Side-chain substitutions in a minibinder against a DUF427 protein

The target is a DUF427 domain-containing protein from Flavobacteriaceae, possibly one domain of a longer chain. Its site comprises exposed strands, a short helix near the N-terminus and the surrounding loops.

Target sequence: MRKERKVPEWLKKSRESWSNTGEKRPPFATVPKDGQRSVWDFPRPPAIEKVNKPVLVKYDDHILAESKNALMVLETASPPTYYIPNSDIDTGFLVKMEGRTSMCEWKGSASYWALKINPSQPIAWLYPNPFTEFEALKDHIAFYPQNLECFVDGERVEAQPGAFYAGWITPDLTGPFKGEKGTEHW

Starting 67-residue minibinder: SELEEFKRLLRQLREAVRRGDYERAMKLVDKMIEMVMSSDMFKEYLPEYYRLAEEVAKRNGRPFIVH

A model of the two together, with the target as the first chain:
């Protein structure tokens, strides 16, 4: 039994504050063409899907992660975040950033990780004790494409805008994408 | 006790905010997250903690709750 997996009452209000939950696409959203998906159609609460394609994460010529078992989290307004199982990651190249945490009303508290060779720059996050609904994310790591070379099925992804989110933009997605200053309510 | 430690950190957070030391305030906010997530004993202080955390995060150009 995991310790402290209940959503605190004060955080439950944050779950209820969203104007967009994937049921109705807002009028400013780009209309997807055949073969595309609007991120504004993604649900809240977020969904977890298996990635049925190979995923690769590199730093220069070093392979940090290579996996056919990644998960992705789909949440309204955001490109999916990809979560790679620890067993497919060169975790010896990573170091935990002590005291660097954040809160997610869906997933729980996150810890942040850096490359050992640049320990002041966060390049990854994980949820050591996710809330029950997101238990599948335990022992998985998400990576920032802003600071790393990230690929899905051999194609390099684009980074979600802004500095705080690690969504991976692939060509099949339409936006606008949450992340720039002024989009916090998206 | 954990409660006394939390109250001590909260006092330091109030002081950092009053001085405009938002870099230190952000470190205090982040340090306190594990405490508020792990126990209900702090519940009477949570409205103040949450309000300060949101203000401090805004002043540091980041969200407090990261979705």
């Amino acid at each position: 039994m995991r310790k402290e997996r209940k959503v605190p009452e004060w955080l439950k209000k944050s779950r209820e504050s969203w104007s967009n939950t994937g049921e109705k696409r807002p009028p400013f959203a780009t209309v997807p063409k055949d073969g595309q998906r609007s991120v504004w159609d993604f649900p809240r609460p977020p969904a977890i899907e298996k990635v049925n394609k190979p995923v690769l994460v590199k730093y220069d010529d070093h392979i940090l992660a290579e996996s056919k078992n990644a998960l992705m989290v789909l949440e309204t307004a955001s490109p999916p975040t990809y979560y790679i199982p620890n067993s497919d990651i060169d975790t010896g190249f990573l170091v935990k950033m002590e005291g660097r945490t954040s809160m997610c009303e869906w997933k729980g508290s996150a810890s942040y990780w850096a490359l050992k060779i640049n320990p002041s720059q966060p390049i990854a996050w994980l949820y050591p004790n996710p809330f029950t609904e997101f238990e599948a994310l335990k022992d998985h790591i998400a990576f920032y494409p802003q600071n790393l070379e990230c690929f899905v099925d051999g194609e390099r992804v684009e980074a979600q805008p802004g500095a705080f989110y690690a969504g991976w933009i692939t060509p099949d997605l339409t936006g606008p994408f949450k992340g720039e200053k002024g989009t916090e309510h998206w | 006790s954990e409660l006394e430690e939390f109250k001590r950190l909260l006092r330091q957070l109030r002081e950092a905010v009053r001085r405009g030391d938002y870099e230190r305030a952000m470190k205090l906010v982040d340090k306190m997250i594990e405490m508020v997530m792990s126990s209900d004993m702090f519940k009477e202080y949570l409205p103040e903690y949450y309000r300060l955390a949101e203000e401090v995060a805004k002043r540091n150009g980041r969200p407090f709750i990261v979705h």

The binder's second helix lies against target T101 to M103, G108 and S109. Its third helix meets target W10, and its C-terminal tail runs alongside target M103. Each round is compared with the parent, the best design so far. All structures and binding effects here are model predictions, and experiments might show something different.

Round 1 makes R62F in the tail, where the arginine rests on target F164, close to target R100. Predicted affinity rises sharply, and the variant becomes the parent. F62 lies against R100, and binder F64 gains contact with target M103. The likely reason is that repulsion between positive charges gives way to a ring packing on an arginine.

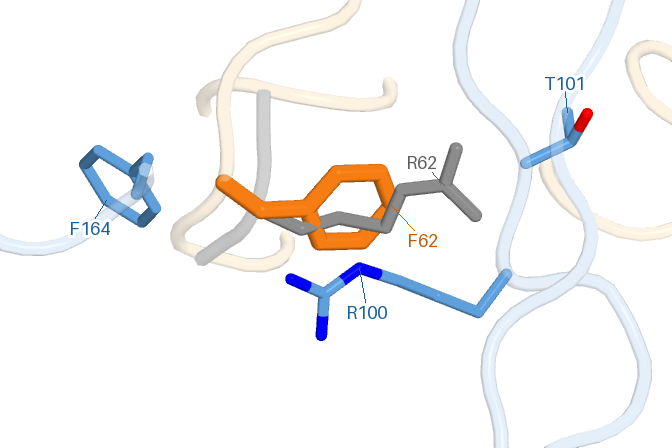
R62F with target R100, T101 and F164, the old binder laid onto the new pose (old side chain gray, new orange, target blue). Only one of the repeated predictions is pictured each time, with dashes for its possible hydrogen bonds; the description keeps to bonds found in a majority of the models.

Round 2 makes N60L in the third helix, where the asparagine has no lasting contact with the target. This variant is predicted to bind better and is carried forward. The leucine also stays off the target, so contacts do not explain the gain, though leucine's greater preference for helices may contribute.

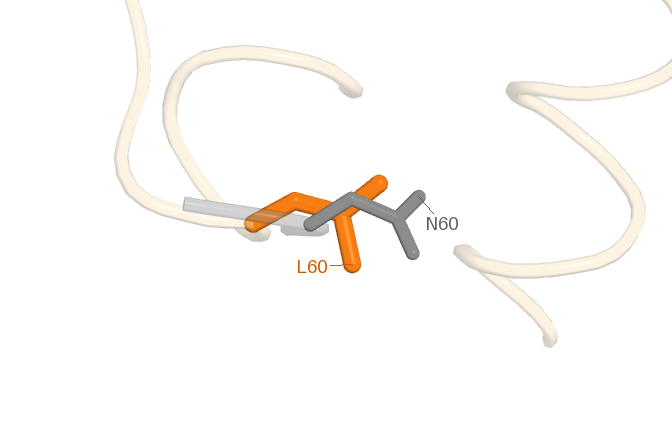
N60L, with no target residue near enough to draw.

Round 3 makes M37D in the second helix, replacing a methionine nestled against target L11, M103, G108 and F131. Computed binding shows essentially no change, and the parent stays. D37 forms a salt bridge with target R5 and a hydrogen bond to target S109, while binder E34 loses its own bridge to R5. New polar contacts appear to offset the lost ones.

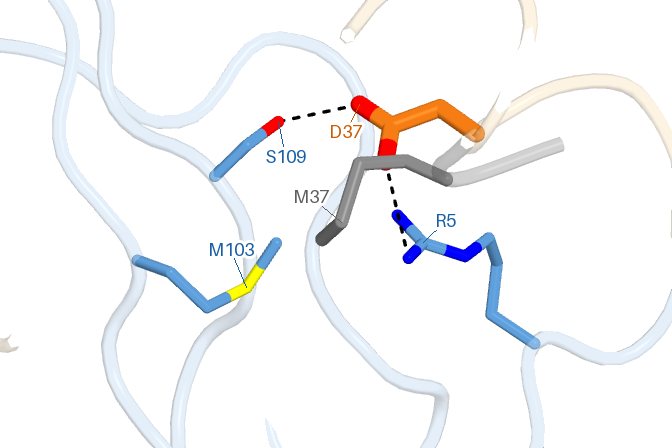
M37D with target R5, M103 and S109, the old binder laid onto the new pose.

Round 4 makes E34R+M37L. Binder E34 pairs with target R5 and hydrogen-bonds to target S109 and N129, while binder M37 occupies its nonpolar patch. With these substitutions, binding is expected to weaken greatly, and the parent is kept. The variant cannot be placed reliably on the target. Repulsion between R34 and target R5 is plausible, but this round does not separate the two changes.

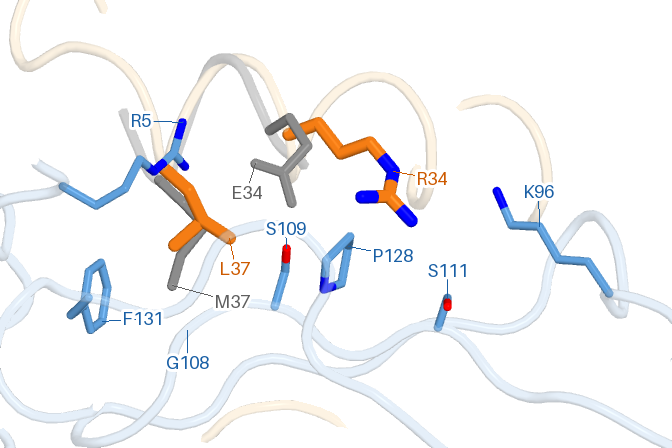
E34R+M37L laid onto the parent's pose, near target R5, G108, S109 and F131.

Round 5 makes E23K at a second-helix position that does not consistently touch the target. The modeled complex suggests about the same binding, so E23 remains. The lysine finds no partner either, which probably explains why reversing the charge matters little.

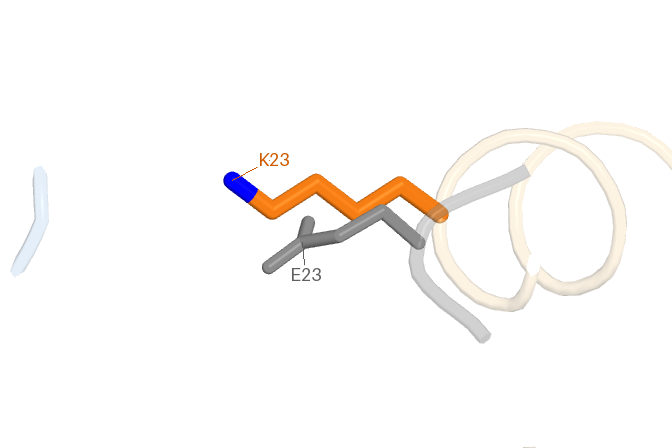
E23K, with no target residue within drawing range.

Round 6 makes K27L+Y50I. Binder K27 only grazes target G99, and binder Y50 leans on target W10. Against the parent, the variant ranks higher for predicted binding, and both substitutions are kept. L27 lies on target E98 and G99, and I50 reaches target M103 as well as W10. Binder V36 and M37 also gain contacts with W10. Closer packing by both helices may be responsible, though neither substitution can be credited alone.

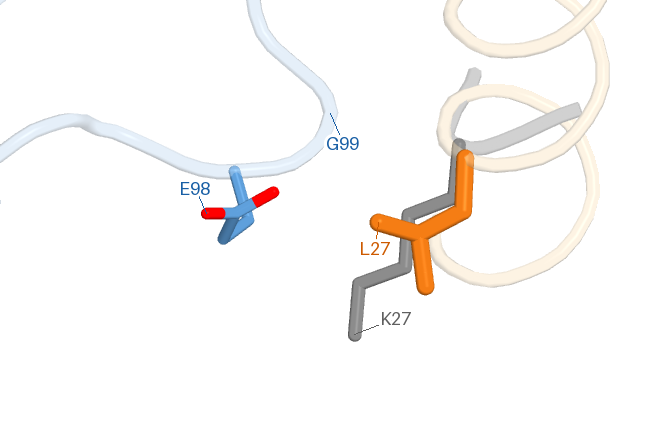
K27L with target E98 and G99.

Round 7 makes I33V+V36L. Binder I33 covers target T101, S102, M103 and S109, while binder V36 touches target W10 and makes a backbone hydrogen bond to it. Predicted affinity goes down, and the pair is dropped. V33 no longer reaches S102, and L36 keeps the hydrogen bond but packs against M103 instead of W10. Side-chain shape seems to matter here even when nonpolar character is preserved.

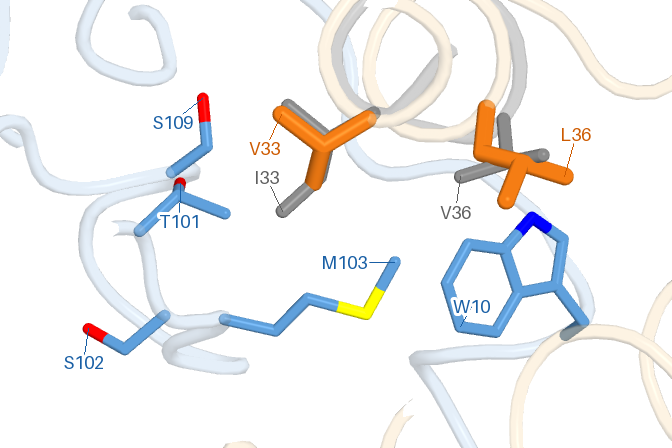
I33V+V36L with target W10, T101, S102, M103 and S109.

Round 8 makes F64D in the tail. The phenylalanine sits on target S102 and M103 and pairs its backbone with that of M103. This variant is predicted to bind worse, so F64 stays. D64 makes no stable contact, and backbone pairing with M103 passes from binder positions 64 and 66 to 65 and 67. The ring probably helps hold the tail in register.

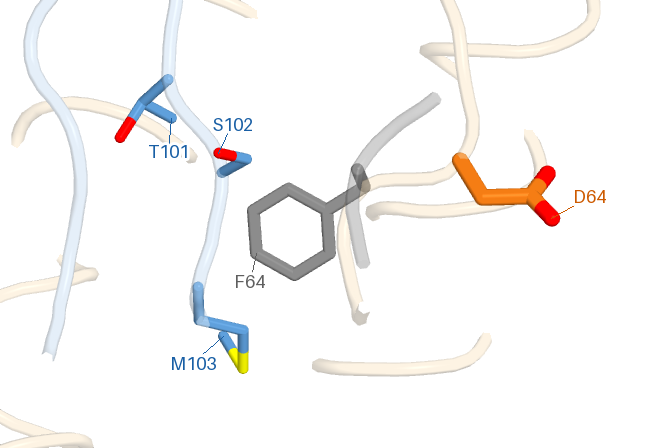
F64D with target T101, S102 and M103.

Round 9 makes S38W+H67Y. Binder S38 scarcely reaches target R5, while binder H67 contacts target W18 and E105 and hydrogen-bonds to the latter. The computed change in binding is a decrease, and neither is retained. W38 spreads over target R5, N129 and F131, but Y67 loses E105, and binder V36 and D40 lose contacts with the target's helix. These losses may outweigh the added packing.

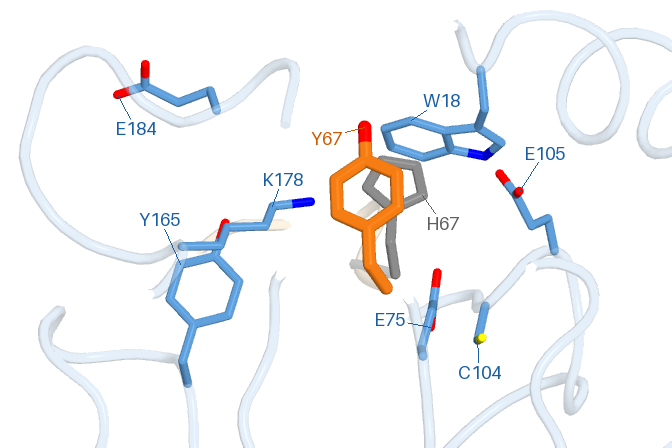
H67Y with target residues including W18, C104, E105 and Y165.

Round 10 makes I65L, where the isoleucine touches target M103. With this substitution, binding is expected to persist about unchanged, and the parent stands. Leucine touches the same methionine, suggesting that either branching pattern fits.

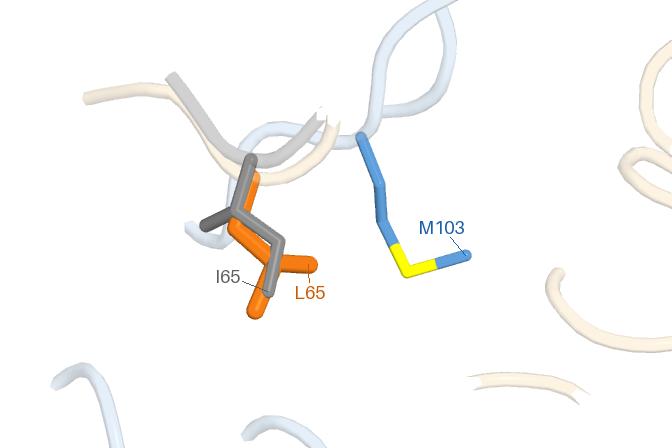
I65L with target M103.

Round 11 makes M37L alone. The methionine now contacts target W10, L11, M103, G108, S109 and F131. The modeled complex suggests no real change in binding, so M37 stays. Leucine keeps all these partners except L11. Its tolerance points to E34R as the likelier cause of the loss in round 4, although the parent has since changed.

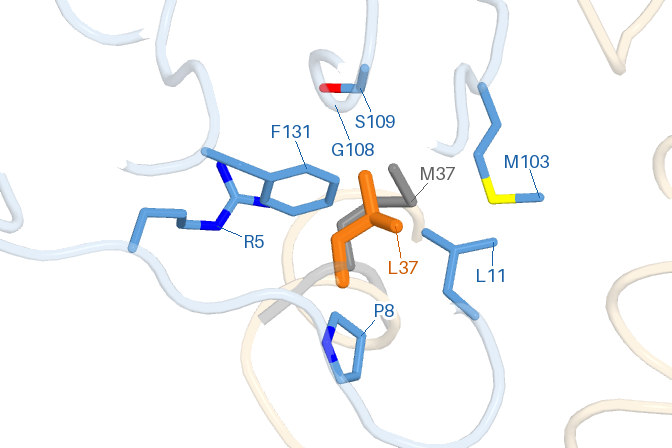
M37L with target residues including L11, M103, G108, S109 and F131.

Round 12 makes F64K+V66L. Both original residues lie against target S102 and form backbone hydrogen bonds with target M103. The variant ranks below the parent for predicted binding and is set aside. K64 leaves the interface, L66 rests on M103, and backbone pairing again moves to binder I65 and H67. The resemblance to round 8 suggests that losing the ring matters more than which charge replaces it, though V66L may contribute.

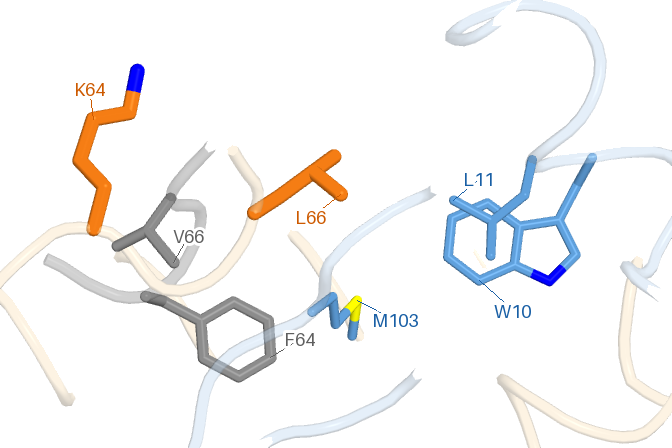
F64K+V66L with target W10, L11 and M103, the old binder laid onto the new pose.

Round 13 makes V36A+L46K, changing two binder residues that sit against target W10. Predicted affinity falls steeply, and the parent is unchanged. The binder shifts position, A36 loses touch with the target, and K46 hydrogen-bonds to the backbone of target W186, near the like charge of target K178. Removing nonpolar cover from W10 probably releases an anchor of the interface.

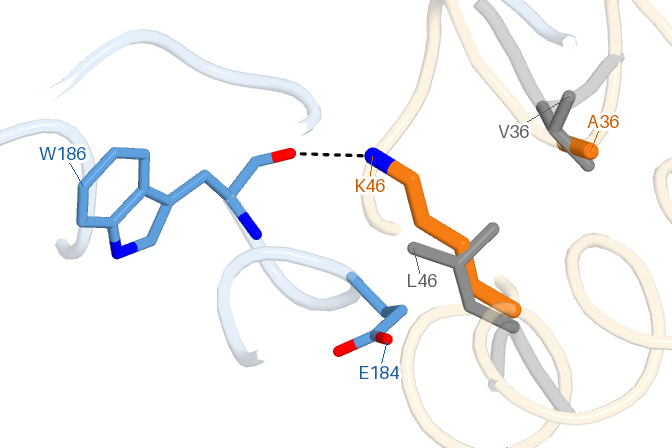
V36A+L46K with target E184 and W186, the old binder laid onto the new pose.

Round 14 makes L46I+P63R. Binder L46 contacts target W10, and binder P63 contacts target F164. This variant is predicted to bind better and becomes the parent. Both contacts survive, R63 adds a hydrogen bond to target Y165, and binder D40 gains one to the backbone of W10. Adding polar bonds while preserving packing may explain the pair's advantage.

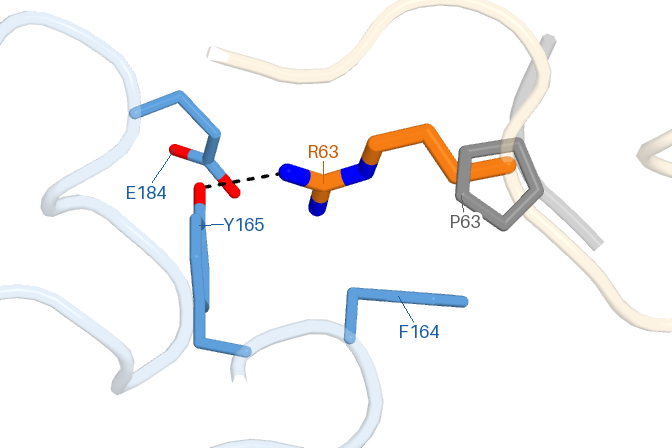
P63R with target F164, Y165 and E184.

Round 15 makes M26Q+R63Y. Binder M26 brushes target G99 and T101, while binder R63 engages target F164 and Y165. Computed binding shows a large decrease, and the parent is retained. Q26 touches G99, and Y63 keeps F164 but lacks the bond to Y165. Binder L27 loses its packing on G99, and binder D30 its hydrogen bond there. Both regions are disturbed, so either substitution could be responsible.

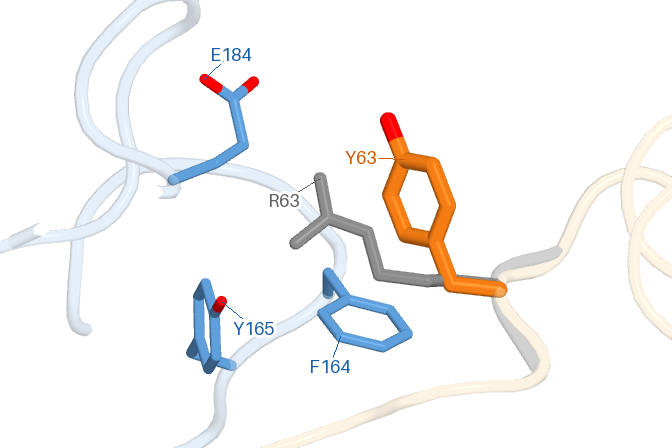
R63Y with target F164, Y165 and E184.

The best design overall comes from round 14. It carries K27L+L46I+Y50I+N60L+R62F+P63R and is predicted, with a confidently modeled interface, to bind far better than the start.

Final sequence: SELEEFKRLLRQLREAVRRGDYERAMLLVDKMIEMVMSSDMFKEYIPEYIRLAEEVAKRLGFRFIVH

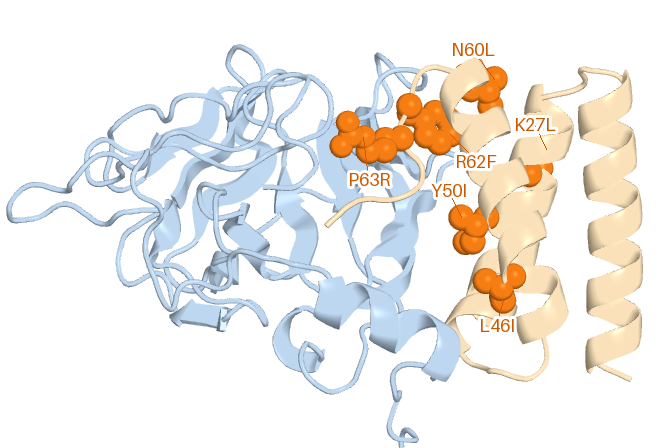
The final complex, with the target pale blue, the binder pale orange and side chains that differ from the start as orange spheres.

For this target, the predictions favor nonpolar side chains at binder positions 36, 46 and 50 around target W10, with binder I33 and L27 along the neighboring strands and loop. Binder position 37 is more forgiving, accepting methionine, leucine or aspartate. In the tail, they favor phenylalanine at 62 against target R100, F64 and V66 pairing with the backbone of target M103, and isoleucine or leucine at 65. Polar contacts complete the interface: binder E34 with target R5, binder R63 with target Y165, binder H67 with target E105, and binder D30 and D40 with the target backbone. Leucine at binder position 60 helps without steady contact.

The predictions disfavor arginine at binder position 62 and probably at 34, where it faces target arginines, and a charged residue in place of binder F64. The paired substitutions also caution against thinning the packing around target W10 or giving up the tail's hydrogen bonds to target E105 and Y165.